A nanobody against a Planctomycetota carboxypeptidase regulatory-like domain

We began with a nanobody of 112 residues that had no settled way of sitting on its target, a carboxypeptidase regulatory-like domain-containing protein from Planctomycetota. Every structure and every change in binding described here came from computation, and none was measured.

The target sequence: MWPVVLCGLLLAAMSGCGQAPAGDAPDGKLVSVKGQALFLDKPIPKATVTFHPLAVADNKAKTPFAVVKEDGTFLLTTYRPEDGAPAGEYSVTVSWFKPAKGTSADDGIGEELLPAKYQRPESSGLKVTVKADSSEAVVLKLTR

The starting nanobody: EVQLVESGGGLVQAGGSLRLSCVASGIKISRRVLAWYRQPPGNERDWVATIFEDLTNYADSVKGRFTVSRDNAKNTLYLQMNSLEPEDTATYYCWDAYYDIWGQGTLVTVSS

Predicted starting complex, target first:
Amino acid sequence: MWPVVLCGLLLAAMSGCGQAPAGDAPDGKLVSVKGQALFLDKPIPKATVTFHPLAVADNKAKTPFAVVKEDGTFLLTTYRPEDGAPAGEYSVTVSWFKPAKGTSADDGIGEELLPAKYQRPESSGLKVTVKADSSEAVVLKLTR
Amino acid sequence: EVQLVESGGGLVQAGGSLRLSCVASGIKISRRVLAWYRQPPGNERDWVATIFEDLTNYADSVKGRFTVSRDNAKNTLYLQMNSLEPEDTATYYCWDAYYDIWGQGTLVTVSS
């Protein structure tokens, strides 16, 4: 448990620290997380990537997420768009389907295009460590 | 054309409750990452809650008091807000991650 001494250095924490409501303070720094998601070596634009914390301690765990861009890249969101993720270890899930439009039979239940294992943290096999100082891109290579 | 329209905001006493609605048109909201954000007066937009299928996440300041849900048949995202506090005063926005679009917002004012 990190000591409260961090707040004891409030003289360096300029104008913001004493004003913020408790409760929404992040669990420390967010790390920018850029990645790429591929299925059979091809980009999967519009797929949803979700980072499930492996250590769900202290009831403060968040689940960062992203929507994959047209070039297959993504930037994680935790609180504000593309603000990154807390450092830690994650099991990653990926879901990719075309959204239905209108009244088609798949409205609201679009067909999943990826193997079922990738939609559950316990079966995906995709594990990522987000380090506080890391700038390495995350590469998610999905197969059959 | 894709639109998100929030409603249900208003003036409420501390300790009270409100339910916000976000009606989507031009898209179906099922199986999407949807979120509520809020912008307190004079501050930046802050995350409140996210829903993706059955997975929900909440900001620490609202956990236990707010519940996000959706009704796929009505194409509507909800935010049930209980035990409201003056610090909850803000304009509330819904957001669709797939299209990166925002609603116009609905103002919630919590008076002491």

Residues are numbered sequentially along each chain, without an antibody numbering scheme. Each mutant was built on the best design so far, the template, and compared with it. Substitutions always refer to the nanobody.

1. We logged Val33Pro, and predicted affinity for the target improved greatly. With valine at this CDR1 position, the nanobody could not be placed reliably. With proline it took up a defined pose, the new ring resting against the target's Phe65. Proline restricts the backbone and offers a compact nonpolar surface to an aromatic ring, so it may have both shaped the loop and supplied a contact. This mutant became the template.

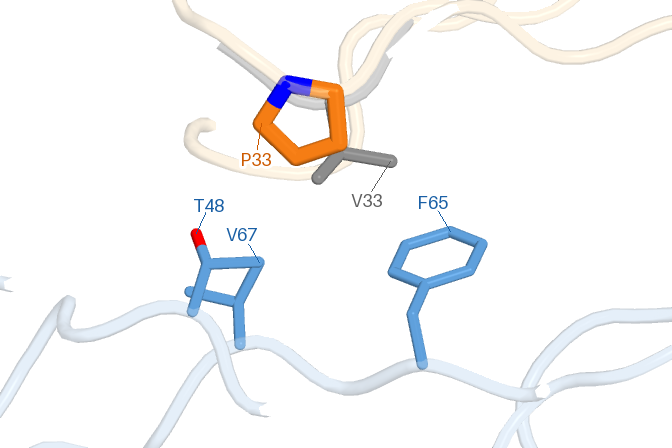
Val33Pro, with the old side chain in gray, the new one in orange, and the target's Thr48, Phe65 and Val67 in blue. In every panel, a dashed line is a polar contact in that particular model; the text follows the consensus of the predictions, so the two can differ.

2. The Phe52Asn mutant was expected to bind far more avidly than the template. In CDR2, the phenylalanine had leaned on the target's Thr48, whereas the asparagine formed a hydrogen bond with the target's Thr50. CDR1 gained contacts too: Ser30 met the target's Ile109, and Arg31 made a hydrogen bond to the target's Ser95 and a salt bridge to its Glu112. A small polar side chain probably suited these threonine-bearing strands better than a bulky ring, and may have let the neighboring loop settle. The substitution was carried forward.

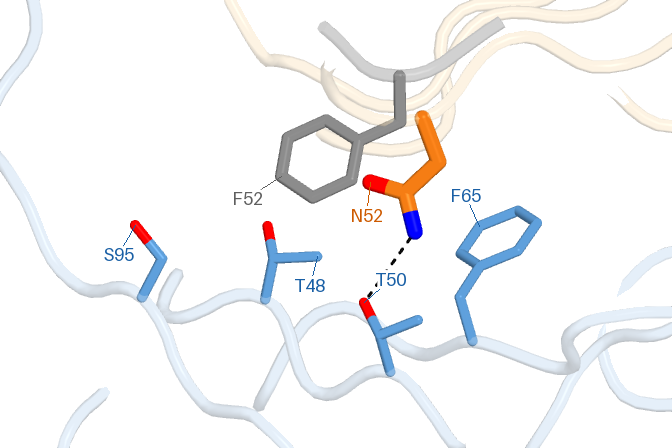
Phe52Asn beside the target's Thr48, Thr50, Phe65 and Ser95.

3. Asn57Asp was flagged as probably making no difference to affinity. Asn57, in CDR2, had lain against the target's Lys62 and hydrogen-bonded to both the backbone and the side chain of its Thr63. Aspartate kept all but the side-chain bond, and elsewhere the nanobody's Lys28 reached the target's Ala100. A negative charge beside a lysine might have seemed attractive, but no salt bridge appeared. We kept the template.

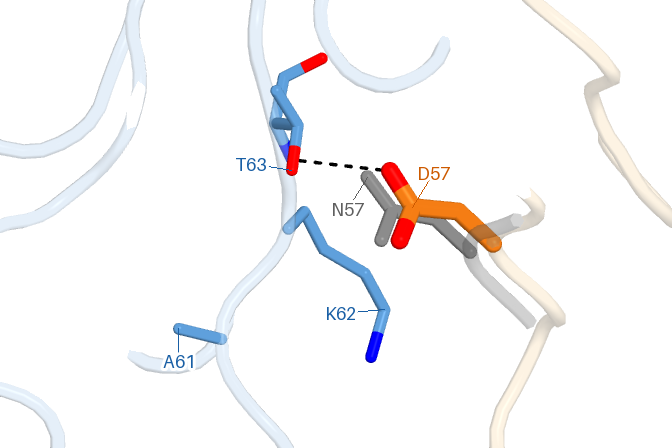
Asn57Asp beside the target's Ala61, Lys62 and Thr63.

4. With Ala97Phe, predicted affinity worsened sharply. This CDR3 alanine had sat against the target's Phe65. The phenylalanine touched both Phe65 and the target's Thr77, and the nanobody's Asn52 also met Phe65. However, the framework's Tyr37 lost its hydrogen bond to the backbone of the target's Tyr79, and the nanobody's Trp47 and Asn57 both left the target's Lys62. The likely explanation was that a large ring in a space suited to a methyl group levered the rest of the interface out of place. Alanine stayed.

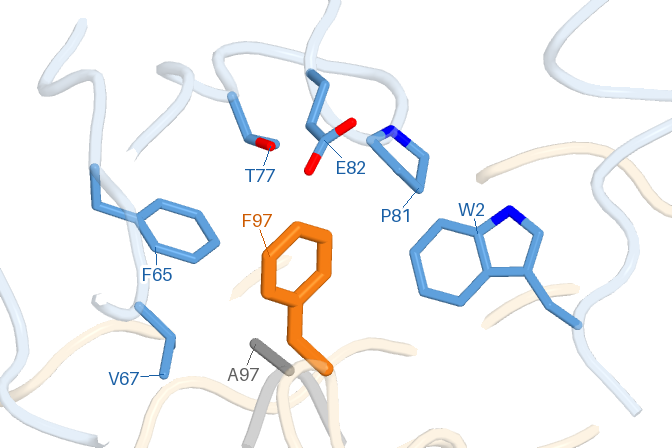
Ala97Phe with the target's Trp2, Phe65, Val67, Thr77, Pro81 and Glu82.

5. The Lys28Thr/Asn57Asp mutant was predicted to bind about as well as the template. Lys28, in CDR1, had only grazed the target's Ala105, Asp107 and Gly108, while threonine made a hydrogen bond to the backbone of Asp107. Asp57 again lacked the bond to the side chain of the target's Thr63. In addition, the nanobody's Leu55 lost touch with Thr63, and its Ala59 with the target's Asp24. Gains and losses may have cancelled, or may all have been minor. Neither substitution was kept.

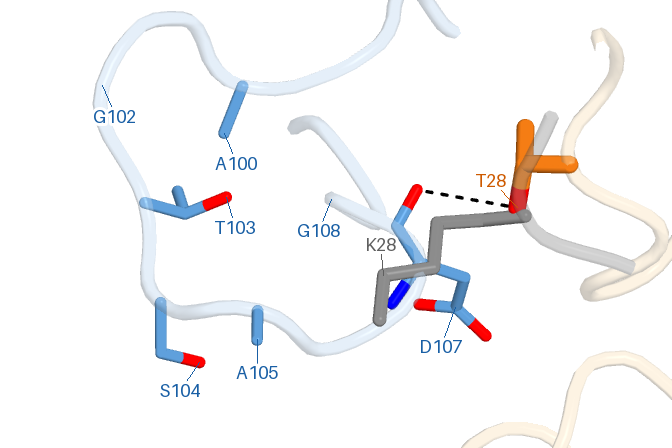
Lys28Thr near the target's Ala100, Gly102, Thr103, Ser104, Ala105, Asp107 and Gly108.

6. Arg31His was flagged as likely to leave affinity where it was. The arginine had been well connected, with its hydrogen bond to the target's Ser95, its salt bridge to Glu112, and contacts with Phe97 and Ile109. The shorter histidine retained only Phe97. That so much could go without a predicted cost suggested that these polar bonds contributed little on balance, perhaps because water competed for them. The template was unchanged.

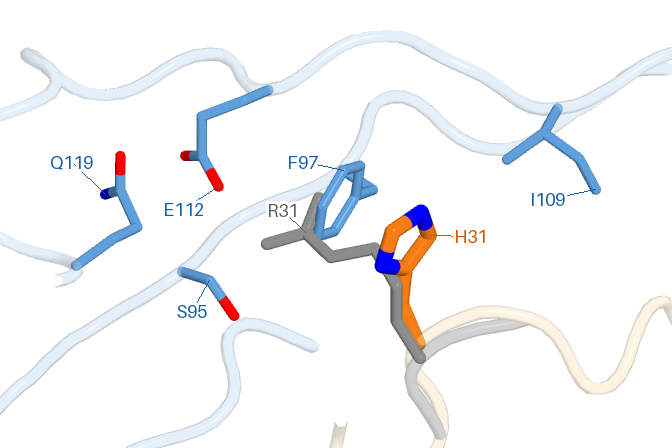
Arg31His with the target's Ser95, Phe97, Ile109, Glu112 and Gln119.

7. Next came Tyr58Asp/Asp100Met, and computed affinity was maintained. Tyr58, in CDR2, had scarcely reached the target's Lys62, and the aspartate hydrogen-bonded to that residue through its own backbone. Asp100, in CDR3, had no lasting partner, while methionine lay against the target's Glu82. The nanobody's Arg32 also met the target's Ile109, but its Asp60 came close to the target's Asp27. Repulsion between these like charges may have offset the new contacts. We carried neither substitution forward.

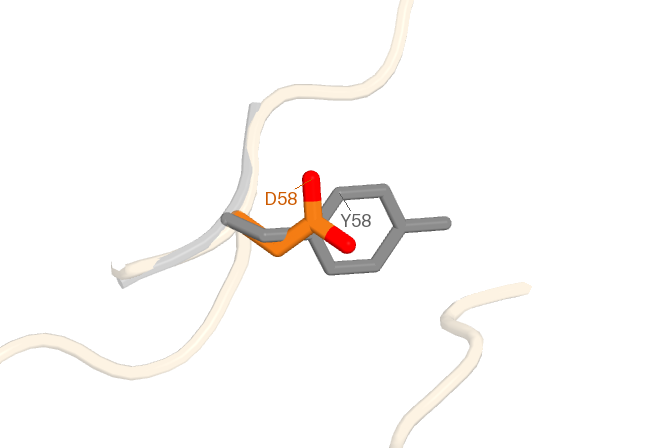
Tyr58Asp, with no target residue close enough to be drawn.

8. The Pro33Arg/Thr50Ser mutant was expected to bind far less avidly than the template. The nanobody's Pro33 had nestled against the target's Thr48 and Phe65, and its Thr50, in CDR2, had also touched Phe65. After the substitutions, no reliable pose remained. Arginine put a long, charged chain in place of a rigid ring, and serine removed a methyl group, so either could have spoiled the fit around Phe65. The first mutant made the loss of proline a natural suspect, but the two effects were not separated. The template stood.

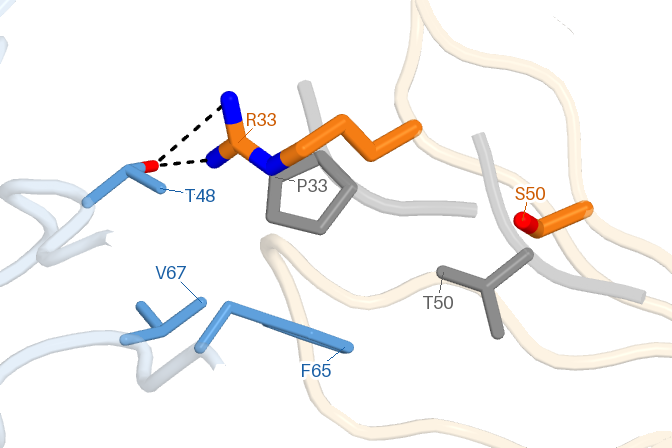
Pro33Arg/Thr50Ser with the target's Thr48, Phe65 and Val67.

9. Tyr98Trp was flagged as probably neutral for affinity. Tyr98, in CDR3, had rested on the target's Lys46 and hydrogen-bonded to it through the nanobody's backbone. Tryptophan preserved this arrangement, added a hydrogen bond to the backbone of Lys46, and spread onto the target's Val67 and Pro99. The contacts did not explain why the broader footprint brought no predicted benefit. Tryptophan was not adopted.

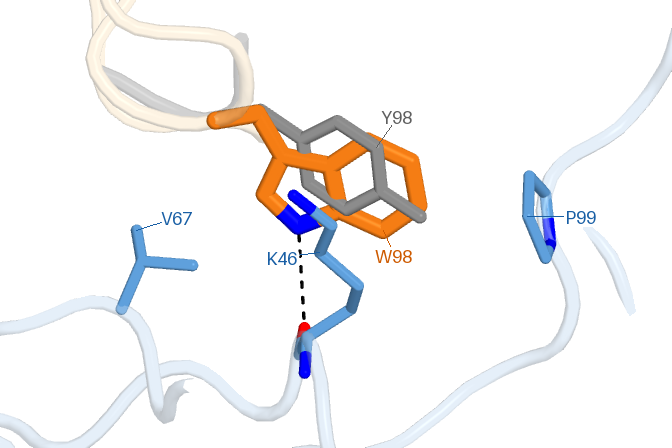
Tyr98Trp beside the target's Lys46, Val67 and Pro99.

10. We logged Asn57Gln, and predicted affinity held steady. The longer amide still touched the target's Lys62 and bonded to the backbone of its Thr63, but it lay against Thr63 in place of bonding to the hydroxyl. Asparagine, aspartate and glutamine had now behaved alike, which suggested that the side-chain bond was dispensable as long as the shared contacts remained. Asparagine stayed.

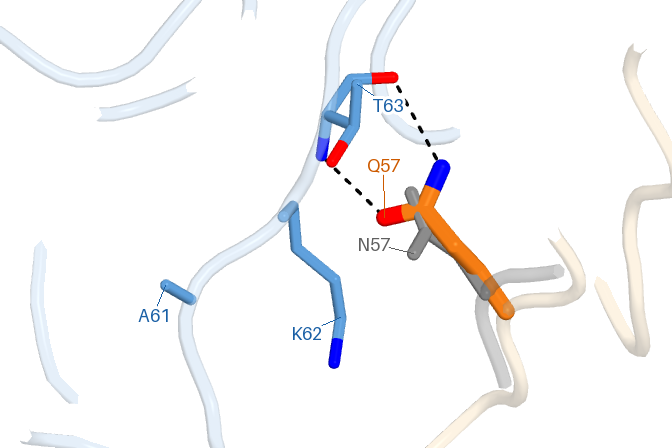
Asn57Gln beside the target's Ala61, Lys62 and Thr63.

11. The Ala59Arg mutant was modelled as binding much as the template did. The CDR2 alanine had touched the target's Asp24, and arginine added a salt bridge to it, while the nanobody's Ser30 lost contact with the target's Ile109. The charges were complementary, but pairing a flexible side chain with a loop residue may have cost about as much in freedom and hydration as it returned. We left the template alone.

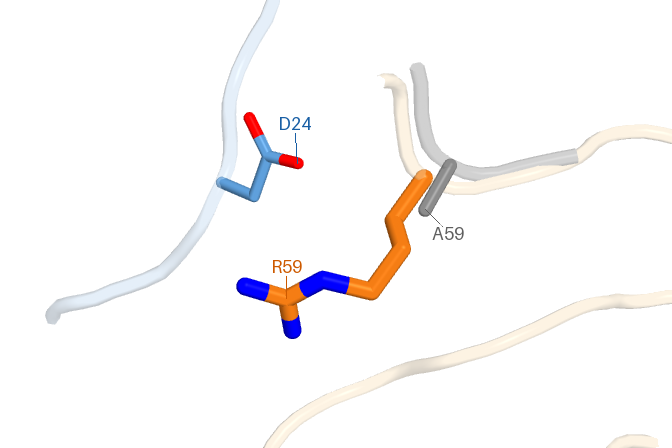
Ala59Arg beside the target's Asp24.

12. Leu55Ile/Tyr98Thr was flagged as a predicted gain in affinity. In CDR2, isoleucine lay against the target's Thr63, as leucine had. In CDR3, threonine kept both the backbone hydrogen bond and the side-chain contact that tyrosine had made with the target's Lys46. The partners were thus the same and did not account for the gain. Both new residues were beta-branched and might have steadied the local backbone, but neither was tested alone, so the credit belonged to the pair. This mutant became the template.

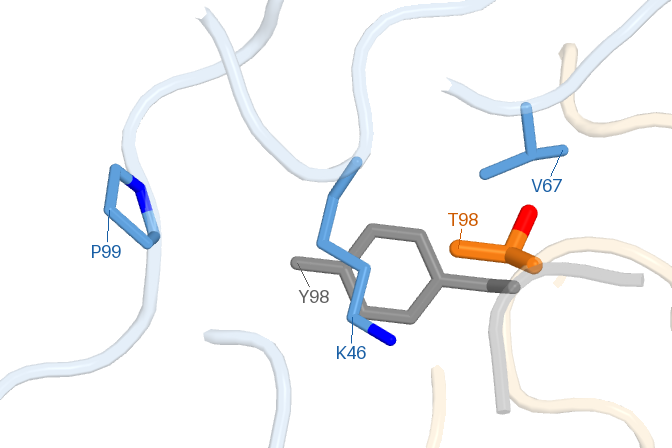
Tyr98Thr beside the target's Lys46, Val67 and Pro99.

13. With Tyr99Phe, computed affinity was essentially unchanged. Tyr99, in CDR3, had leaned on the target's Lys46, and phenylalanine only brushed it. Neither the hydroxyl nor a close fit at this spot seemed to matter much. Tyrosine was retained.

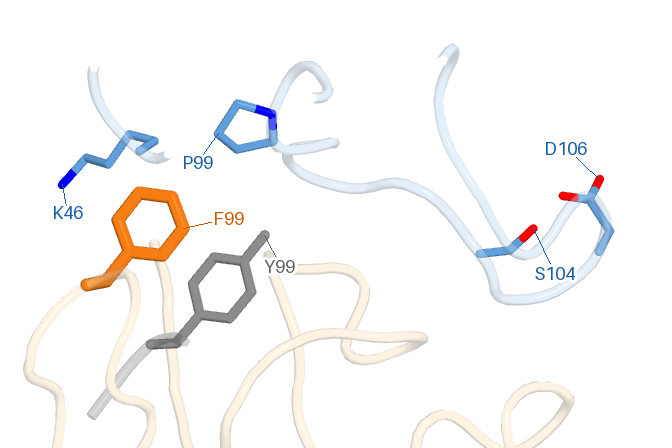
Tyr99Phe with the target's Lys46, Pro99, Ser104 and Asp106.

14. The Arg32His mutant was expected to bind about as avidly as the template. Arg32, in CDR1, had formed a salt bridge with the target's Asp106. Histidine gave this up and settled against the target's Phe97. The ring contact may have compensated, or the salt bridge may have been worth little. Arginine stayed.

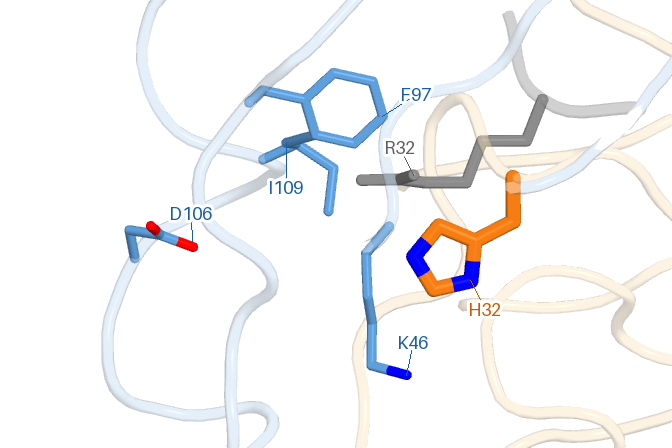
Arg32His with the target's Lys46, Phe97, Asp106 and Ile109.

15. Gly26Glu was flagged as unlikely to alter affinity. The CDR1 glycine had made only glancing contact with the target's Ser104, Ala105 and Asp106, and glutamate was just as loosely associated with the target's Ala100, Lys101 and Gly102. No salt bridge formed with the lysine, and the position appeared too peripheral to matter. The template was kept.

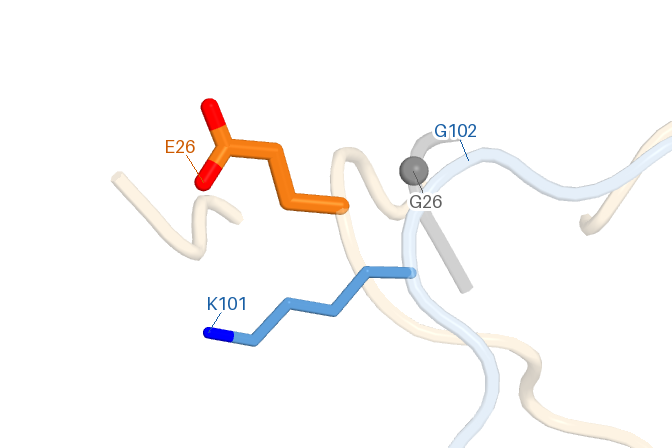
Gly26Glu near the target's Lys101 and Gly102.

16. We logged Arg31Asn, and predicted affinity was maintained. Like histidine before it, asparagine kept the contact with the target's Phe97 and gave up the bonds to its Ser95 and Glu112. The nanobody's Lys28 also left the target's Gly108, and its Tyr37 left the target's Pro81. This reinforced the inference that the long reach of arginine was optional. The substitution was not taken up.

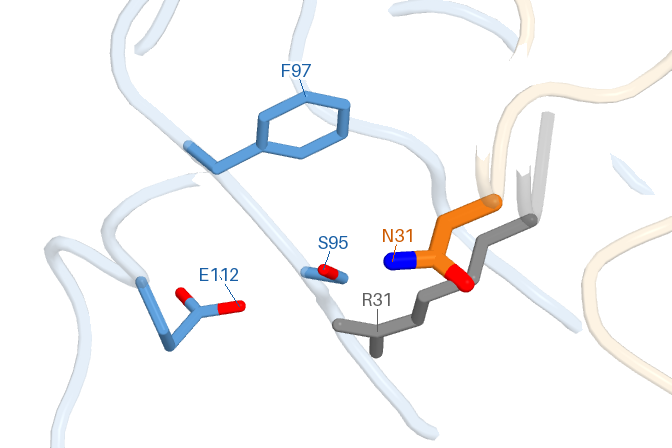
Arg31Asn with the target's Ser95, Phe97 and Glu112.

The best design overall was Val33Pro/Phe52Asn/Leu55Ile/Tyr98Thr. It had a confidently modelled interface and was predicted to bind far better than the starting nanobody.

Its sequence: EVQLVESGGGLVQAGGSLRLSCVASGIKISRRPLAWYRQPPGNERDWVATINEDITNYADSVKGRFTVSRDNAKNTLYLQMNSLEPEDTATYYCWDATYDIWGQGTLVTVSS

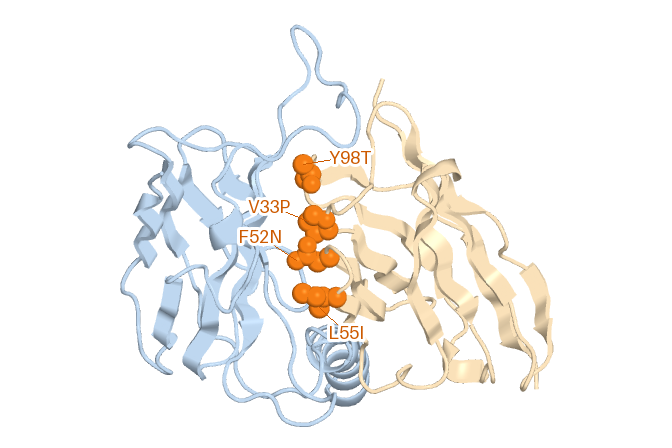
The whole final complex, with the target in pale blue, the nanobody in pale orange, and the side chains that differ from the start as orange spheres.

So what did this target want? The predictions favored a close fit around its Phe65, made by the nanobody's Pro33, Thr50, Trp95 and Ala97, with a rigid proline at 33 and a small side chain at 97. They favored a small polar residue at 52, able to hydrogen-bond to the target's Thr50. They also favored, as a pair, Ile55 against the target's Thr63 and Thr98 against its Lys46, where the hydrogen bond came from the nanobody's backbone and needed no aromatic ring. Position 57 accepted each of the amide or acidic side chains tried, all of which reached the backbone of the target's Thr63.

The framework took part as well. The nanobody's Tyr37 and Trp47 met the target's Tyr79, and its Glu44 and Asp60 formed salt bridges with the target's Arg80 and Lys62, respectively, although these positions, like Trp95, were never varied. Adding a salt bridge at nanobody position 59, or removing those at 31 and 32, made little predicted difference. What the predictions argued against was disturbing the patch around the target's Phe65, whether by a bulky ring at 97 or by replacing Pro33 and Thr50 together with arginine and serine.